# Shaping a minibinder for an MBL fold metallo-hydrolase

Target, an MBL fold metallo-hydrolase from an Acidimicrobiia bacterium (possibly one domain of the protein): MEIIPGVHNGGDSITNWYAVEDGGRVTLVDAGLPRHWDQVAAVLAAMGRGPSDVEAVVLTHAHVDHIGFAERARTELGATIRAHATDALVAEGKAEGERVTVGKLPLWKPAVWKFLVVMMRGGALKEMTVGEVVGADDGEILDVPGRPRLVHTPGHTPGSAAYHFPDHGILFSGDTLVTLAMTGGPVGPQIMPDDFHADPVAVRDSALALASIDASLVLPGHGPAFRGTPADAVAAL

Starting binder, 69 residues: SRREEEMRRLRRALAFLPEMMDVAKEARKSGNPDGSEEIEEAEELLSAEIEKVKAELERLSRDDDFDDR

This is the structural model for those sequences.
Amino acid sequence: MEIIPGVHNGGDSITNWYAVEDGGRVTLVDAGLPRHWDQVAAVLAAMGRGPSDVEAVVLTHAHVDHIGFAERARTELGATIRAHATDALVAEGKAEGERVTVGKLPLWKPAVWKFLVVMMRGGALKEMTVGEVVGADDGEILDVPGRPRLVHTPGHTPGSAAYHFPDHGILFSGDTLVTLAMTGGPVGPQIMPDDFHADPVAVRDSALALASIDASLVLPGHGPAFRGTPADAVAAL
Amino acid sequence: SRREEEMRRLRRALAFLPEMMDVAKEARKSGNPDGSEEIEEAEELLSAEIEKVKAELERLSRDDDFDDR
């Protein structure tokens, strides 16, 4: 689905991944679930692009619903996979990641089971690794289409990142700031419940810090686009 | 080796997936009708994945010469 010219999303009712066009070349933001791979050619075609135009994937963090097709993009499209250095090691299987403890989730809510089924249907029950992820640090401008700046946003995972694409006026917030919680409830800027984060205090601090970023659109890992500034999104928390 | 790494991943899955199945079965006992179809589907998906993992682990255990499978 086109969000603005040159920026499209894929995914499902729960999880997003994005395609950003710059000068005829494409950067993907996140890699969804494994089964979202089947959407990639159609999303690119809707942008007037093809698989050979994808140069990079930038990962917000190393959870299964955000790295799902990254290894296929690396091996079949030749894409360079980028992430914050800490989660790059997790995505490569060289460090232990934080797992969401399913038993701690509010399992009495139907929305939680809908989320779990979507994850399972998408292929999240299989462990996956990415053969090579080139790490980056806070503040680094990545040499990929769109030249995003990595903003380190620890809390959801230790290596969580947001990506600021200044030429498009977009902040990709990953799971630090979402517009739909996997537990259901209202749509709009929010931080997911504490049980979804490795460090709930840190994620709140990271989300609040996004307010200083100069953008007019916030695109989260979960839920619809927020058509406003990061400051407006943070004010709504 | 790649074979040993894959077997380790599969053994972790056999520790984890049955725990998820127990969670789903307990949630079904709560009797919440609004989520019962999702819980039932979760049980079916988990059952299928458990069987796949068992079969693959048995295959790798019998075939010492296939490091990249």

The site on the target combines helical residues, including V102, P110, W113, K114, V117, M120 and R121, with the loop residues L107, W108, L125, K126 and E127. It offers a largely nonpolar surface interspersed with charges, which the binder meets with two helices and the loop between them.

None of these binders has been made or assayed, so every structure and outcome here is a prediction. Each candidate carries one or more replacements in the binder and is compared with the incumbent, the best design up to that point.

## 1. A42Q

What does A42Q, in the binder's second helix, do to binding?

Result: The candidate is far less likely to bind, by the model, and is dropped. Alanine's methyl group rests against the target's W113 and M120, whereas with glutamine the binder cannot be placed reliably. A longer, polar side chain probably lacks room in this close nonpolar fit.

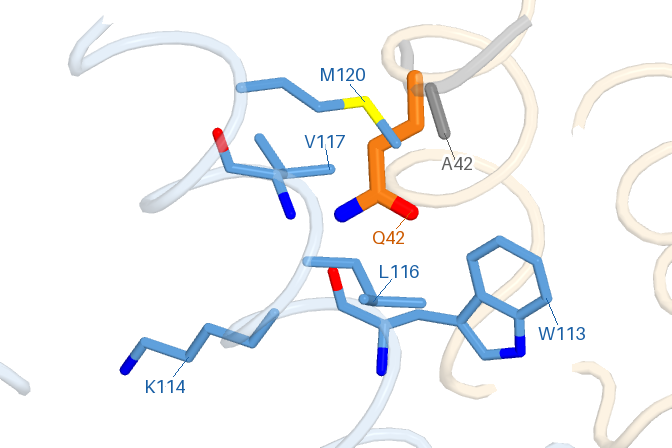
A42Q overlaid on the incumbent's pose near target W113, V117 and M120, with the old side chain gray, the new one orange and target residues blue. Each close-up shows one of several predicted models, with close polar atoms joined by dashes; only those that persist from model to model count as bonds in the text.

## 2. E41Y+A42L

How does E41Y+A42L, at adjacent positions in the second helix, fare?

Result: Predicted affinity falls sharply, and the incumbent stays. Binder E41 normally lies against the target's V117 and forms a salt bridge with its R121, while A42 meets W113 and M120. The candidate has no dependable binding arrangement. Lost charge, added bulk or both could be responsible, since the replacements arrive together.

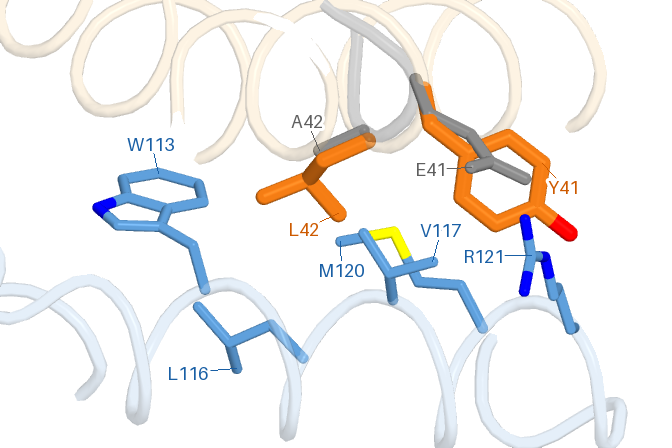
E41Y+A42L overlaid on the incumbent's pose, with target W113, V117, M120 and R121.

## 3. I39M

What follows from I39M, a turn earlier in the same helix?

Result: The replacement is predicted to be strongly deleterious and is rejected. Isoleucine contacts the target's W113, but methionine leaves the model unsure where the binder sits. Both are hydrophobic, which suggests that isoleucine's particular size and branching matter here.

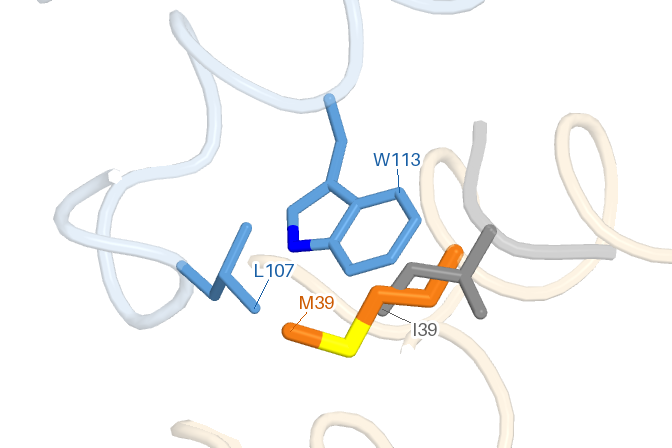
I39M beside target L107 and W113.

## 4. E38L

How does E38L, trading a charge for a hydrocarbon in the second helix, affect the design?

Result: The modelled interaction gets stronger, and this candidate becomes the incumbent. Leucine lies against the target's W113 and K114, just as glutamate does, although binder V23 loses its contact with W113. Glutamate shows no salt bridge to K114, so there is little pairing to give up. Leucine plausibly suits the tryptophan ring and the lysine's hydrocarbon stem better.

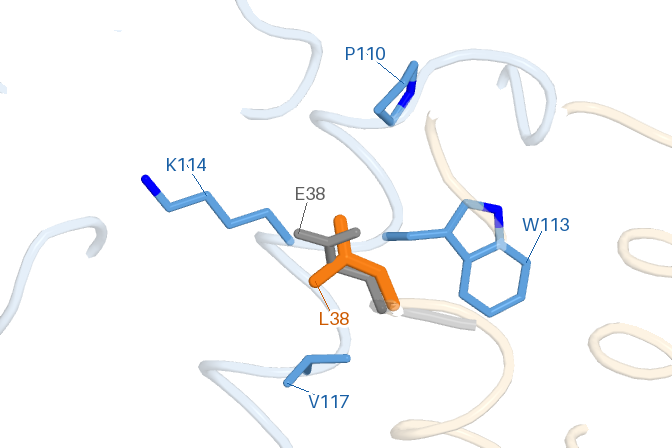
E38L among target P110, W113, K114 and V117.

## 5. I39V

With L38 in place, what is the effect of I39V?

Result: It is expected to hurt considerably, so I39 stays. Valine still reaches the target's W113, and binder L38 even adds a contact with V117. These contacts do not explain the drop. One possibility is that isoleucine's extra carbon completes a snug fit that valine leaves loose.

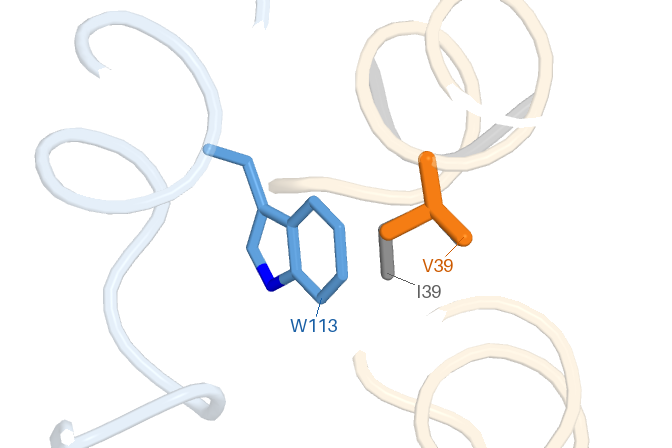
I39V next to target W113.

## 6. L17V

What happens with L17V, in the binder's first helix?

Result: Predicted affinity falls, and the candidate is set aside. Leucine touches the target's L125, while the shorter valine has no lasting contact with the target. Binder A42 also loses touch with the target's M120. Leucine's reach appears to help seat the binder on this nonpolar patch.

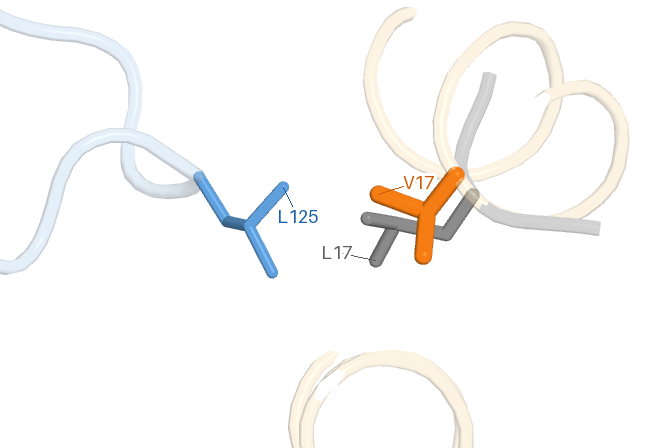
L17V near target L125.

## 7. A42W

How does the design respond to A42W, a large aromatic in the second helix?

Result: The model makes binding much less likely, and A42 is retained. Alanine's fit against the target's W113 and M120 gives way to a complex with no trustworthy arrangement. Since both polar glutamine and aromatic tryptophan do badly on their own, size is the likeliest shared problem.

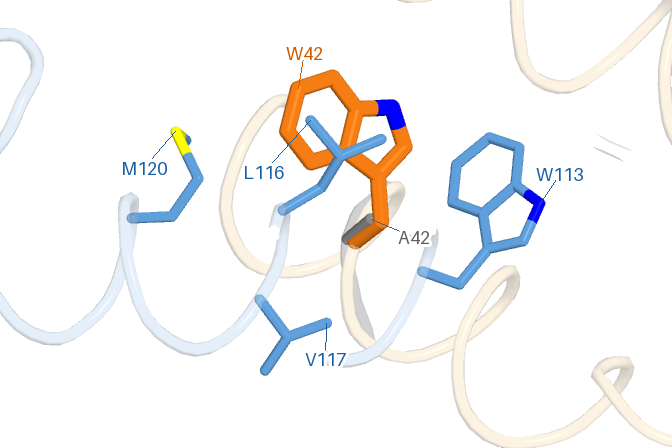
A42W with target W113, L116, V117 and M120.

## 8. I39L

What does I39L, an exchange between isomers, do?

Result: It is predicted to be highly deleterious, leaving the incumbent unchanged. The isoleucine contact with the target's W113 is replaced by an uncertain placement of the whole binder. Leucine has the same atoms but branches farther from the backbone, so matching size and hydrophobicity seems insufficient.

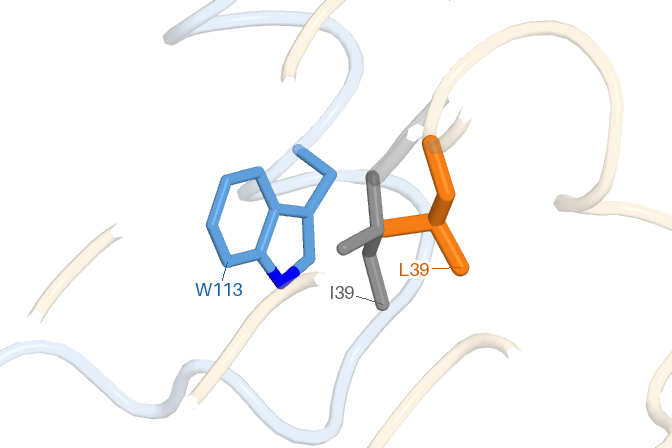
I39L alongside target W113.

## 9. I39F

And how does I39F, with a ring at that position, compare?

Result: The modelled interaction gets much weaker, and the candidate is discarded. Phenylalanine could in principle pair with the target's W113, isoleucine's partner, yet no convincing complex emerges. Smaller, equal-sized, unbranched and aromatic alternatives all fare poorly, pointing to a need for isoleucine's exact shape.

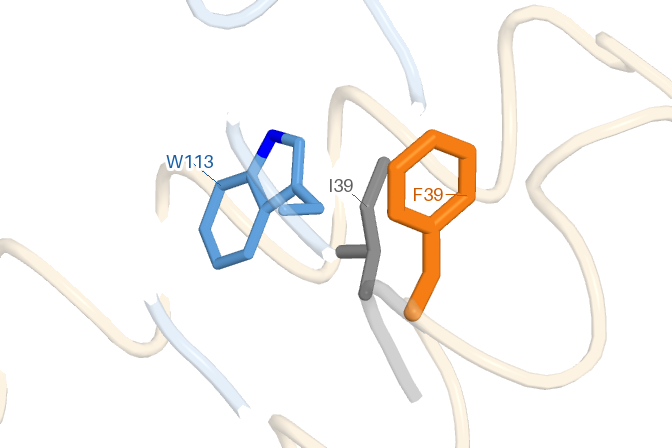
I39F and target W113.

## 10. E41M

What comes of E41M, an uncharged side chain in the second helix?

Result: Predicted affinity falls steeply, so E41 remains. Methionine keeps the contact with the target's V117 but cannot form glutamate's salt bridge with R121. New contacts, from binder L38 to target P110 and from binder L45 to target R121, do not compensate. The charge pair is probably important, and its loss may also contribute to the outcome of E41Y+A42L.

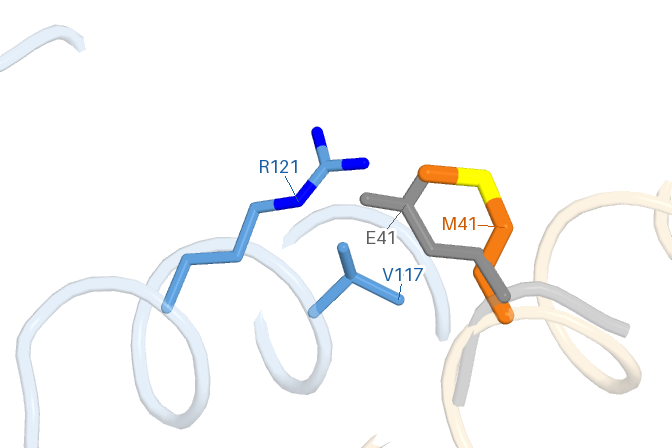
E41M with target V117 and R121.

## 11. K52E

How does K52E, a charge reversal farther along the second helix, turn out?

Result: The candidate is more likely to bind, by the model, and takes over as the incumbent. Lysine makes no persistent contact with the target, but glutamate forms a salt bridge with the target's K126. Binder E49 now pairs with K126 too. Exchanging a like charge for an opposite one presumably makes this stretch of helix a better partner for that lysine.

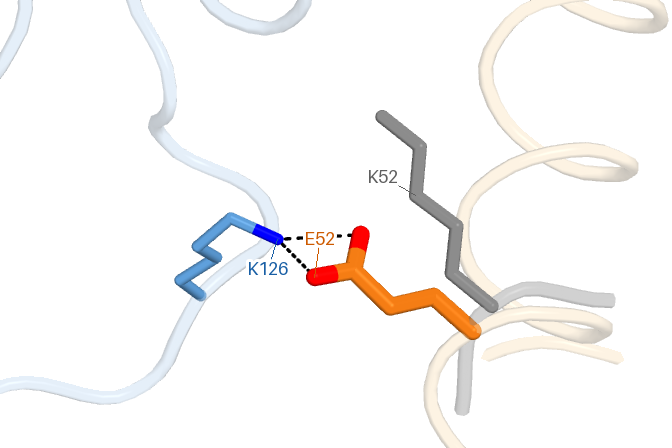
K52E near target K126.

## 12. V23I+G35A

What is the effect of V23I+G35A, which adds a carbon in each helix?

Result: The pair is predicted to be beneficial, and both replacements are carried forward. Binder V23 only grazes the target's V102, G103 and L107, whereas isoleucine settles against V102. Likewise, binder G35 brushes the target's P110, and alanine makes a proper contact with it. Both may fill small gaps, and alanine generally favors helices more than glycine does. Neither is tested alone, so the credit cannot be divided.

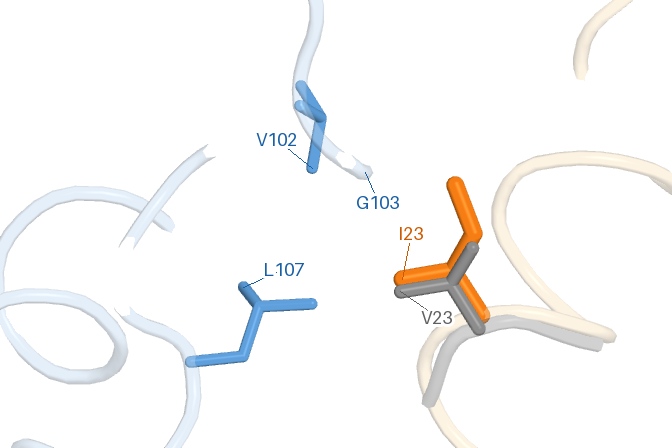
V23I with target V102, G103 and L107.

## 13. A13N

What does A13N, a polar side chain in the first helix, bring?

Result: It is predicted to be neutral and is not adopted. Alanine has no regular partner on the target, while asparagine hydrogen-bonds to the backbone of the target's L125 and touches its E127. Meanwhile binder E49 loses its nonpolar contact with the target's K126. That loss, or the cost of stripping water from polar groups, may cancel the gain.

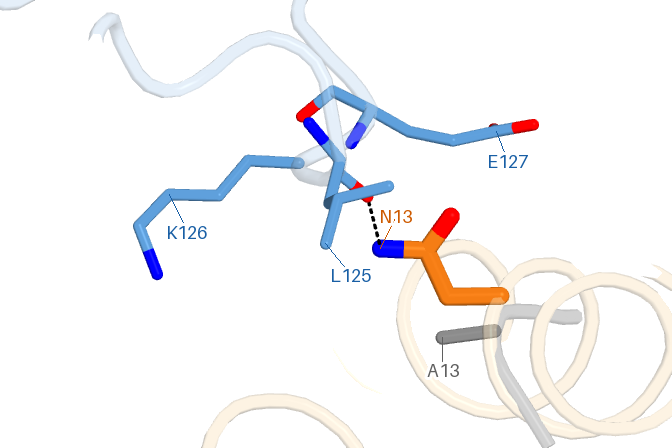
A13N beside target L125, K126 and E127.

## 14. E49W

How does E49W, in the second helix, change the prediction?

Result: The modelled interaction becomes far weaker, and the incumbent stands. Tryptophan retains glutamate's contacts with the target's L125 and K126, but the salt bridge to K126 goes. Binder E52 loses its bridge to that lysine as well. The bulky, uncharged ring seems to disrupt the whole charge cluster.

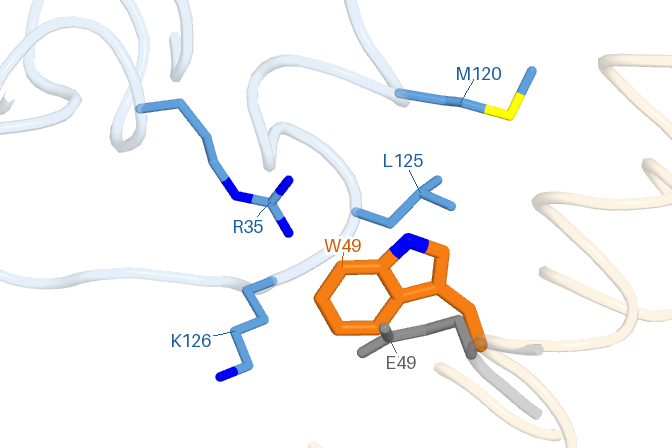
E49W with target R35, M120, L125 and K126.

## 15. D34G

What happens when D34G removes a side chain near the start of the second helix?

Result: Predicted affinity is about level, so D34 is kept. Aspartate and glycine alike only skim the target's P110. Elsewhere, binder F16 gains a contact with target R99 and binder A35 with target W113, without a net benefit. The aspartate apparently contributes little to this interface.

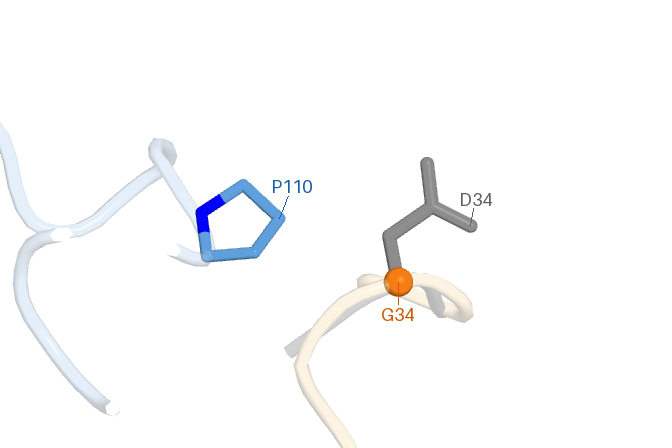
D34G near target P110.

## 16. A35M

How does A35M, a longer side chain at the neighboring position, fare?

Result: It is expected neither to help nor to hurt appreciably, and A35 stays. Alanine touches the target's P110, while methionine also reaches W108, K109 and W113. However, binder M20 loses its contact with target V102, and N32 in the binder's loop loses its hydrogen bond to the target's W108 backbone. The added reach seems to be paid for elsewhere.

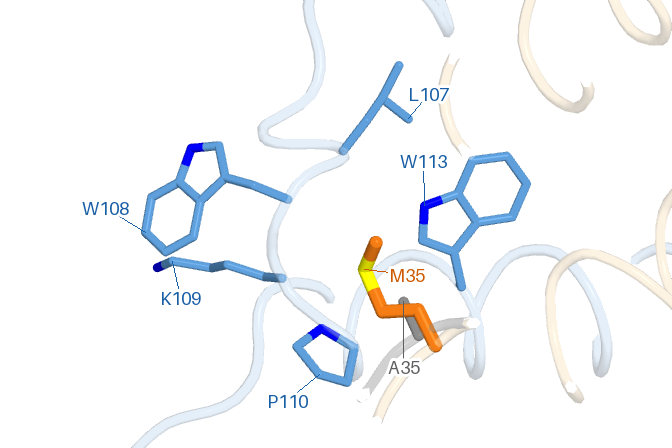
A35M among target L107, W108, K109, P110 and W113.

## 17. L46E

What does L46E, introducing a charge in the second helix, do?

Result: The candidate is much less likely to bind, by the model, and is not kept. Leucine sits against the target's M120 and L125, but with glutamate no reliable complex is found. Burying a carboxylate against these nonpolar side chains is probably too costly.

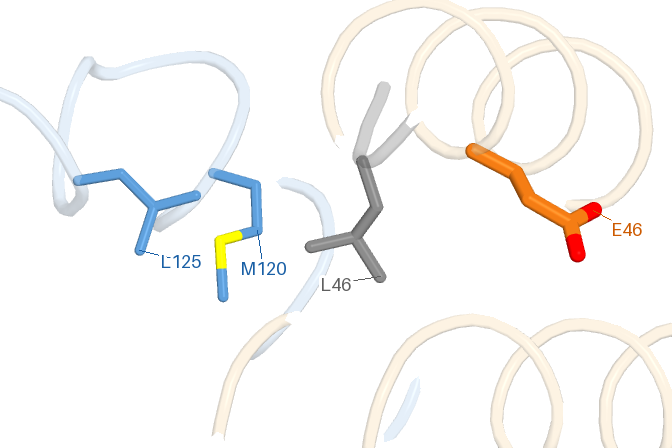
L46E with target M120 and L125.

## What this target wants from a binder

The best design is candidate 12, which carries V23I+G35A+E38L+K52E. Its modelled interaction is much stronger than that of the starting binder, and its interface is predicted with confidence.

Final binder: SRREEEMRRLRRALAFLPEMMDIAKEARKSGNPDASELIEEAEELLSAEIEEVKAELERLSRDDDFDDR

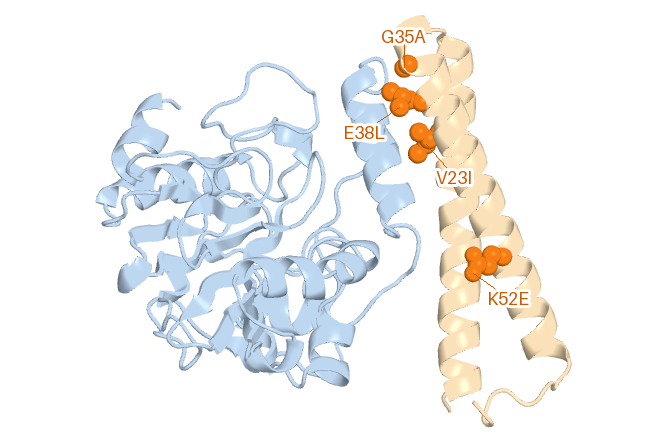
The whole final complex, with the target pale blue, the binder pale orange and the side chains that differ from the start as orange spheres.

The predictions favor a closely fitted nonpolar center. Around the target's W113, the binder does best with leucine at 38, isoleucine specifically at 39 and a small alanine at 42. Binder L46 covers the target's M120 and L125, and L17 has the length to reach L125. Binder I23 and A35, favored as a pair, meet the target's V102 and P110.

Around that center, the predictions favor acidic partners for particular basic residues: binder E41 for target R121, and binder E49 and E52 for target K126. Proximity to a lysine is not enough to call for an acid, as L38 beside the target's K114 shows. Binder R9, R12, M20, A24, A27, N32 and L45 also make contacts, but their preferences are untested.

The replacements to avoid, by the model, are those that enlarge binder position 42, reshape 39, shorten 17, put an acid at 46 or exchange the acids at 41 and 49 for hydrophobic side chains. Positions 13, 34 and 35 tolerate the alternatives tried, but their added contacts bring no further predicted gain.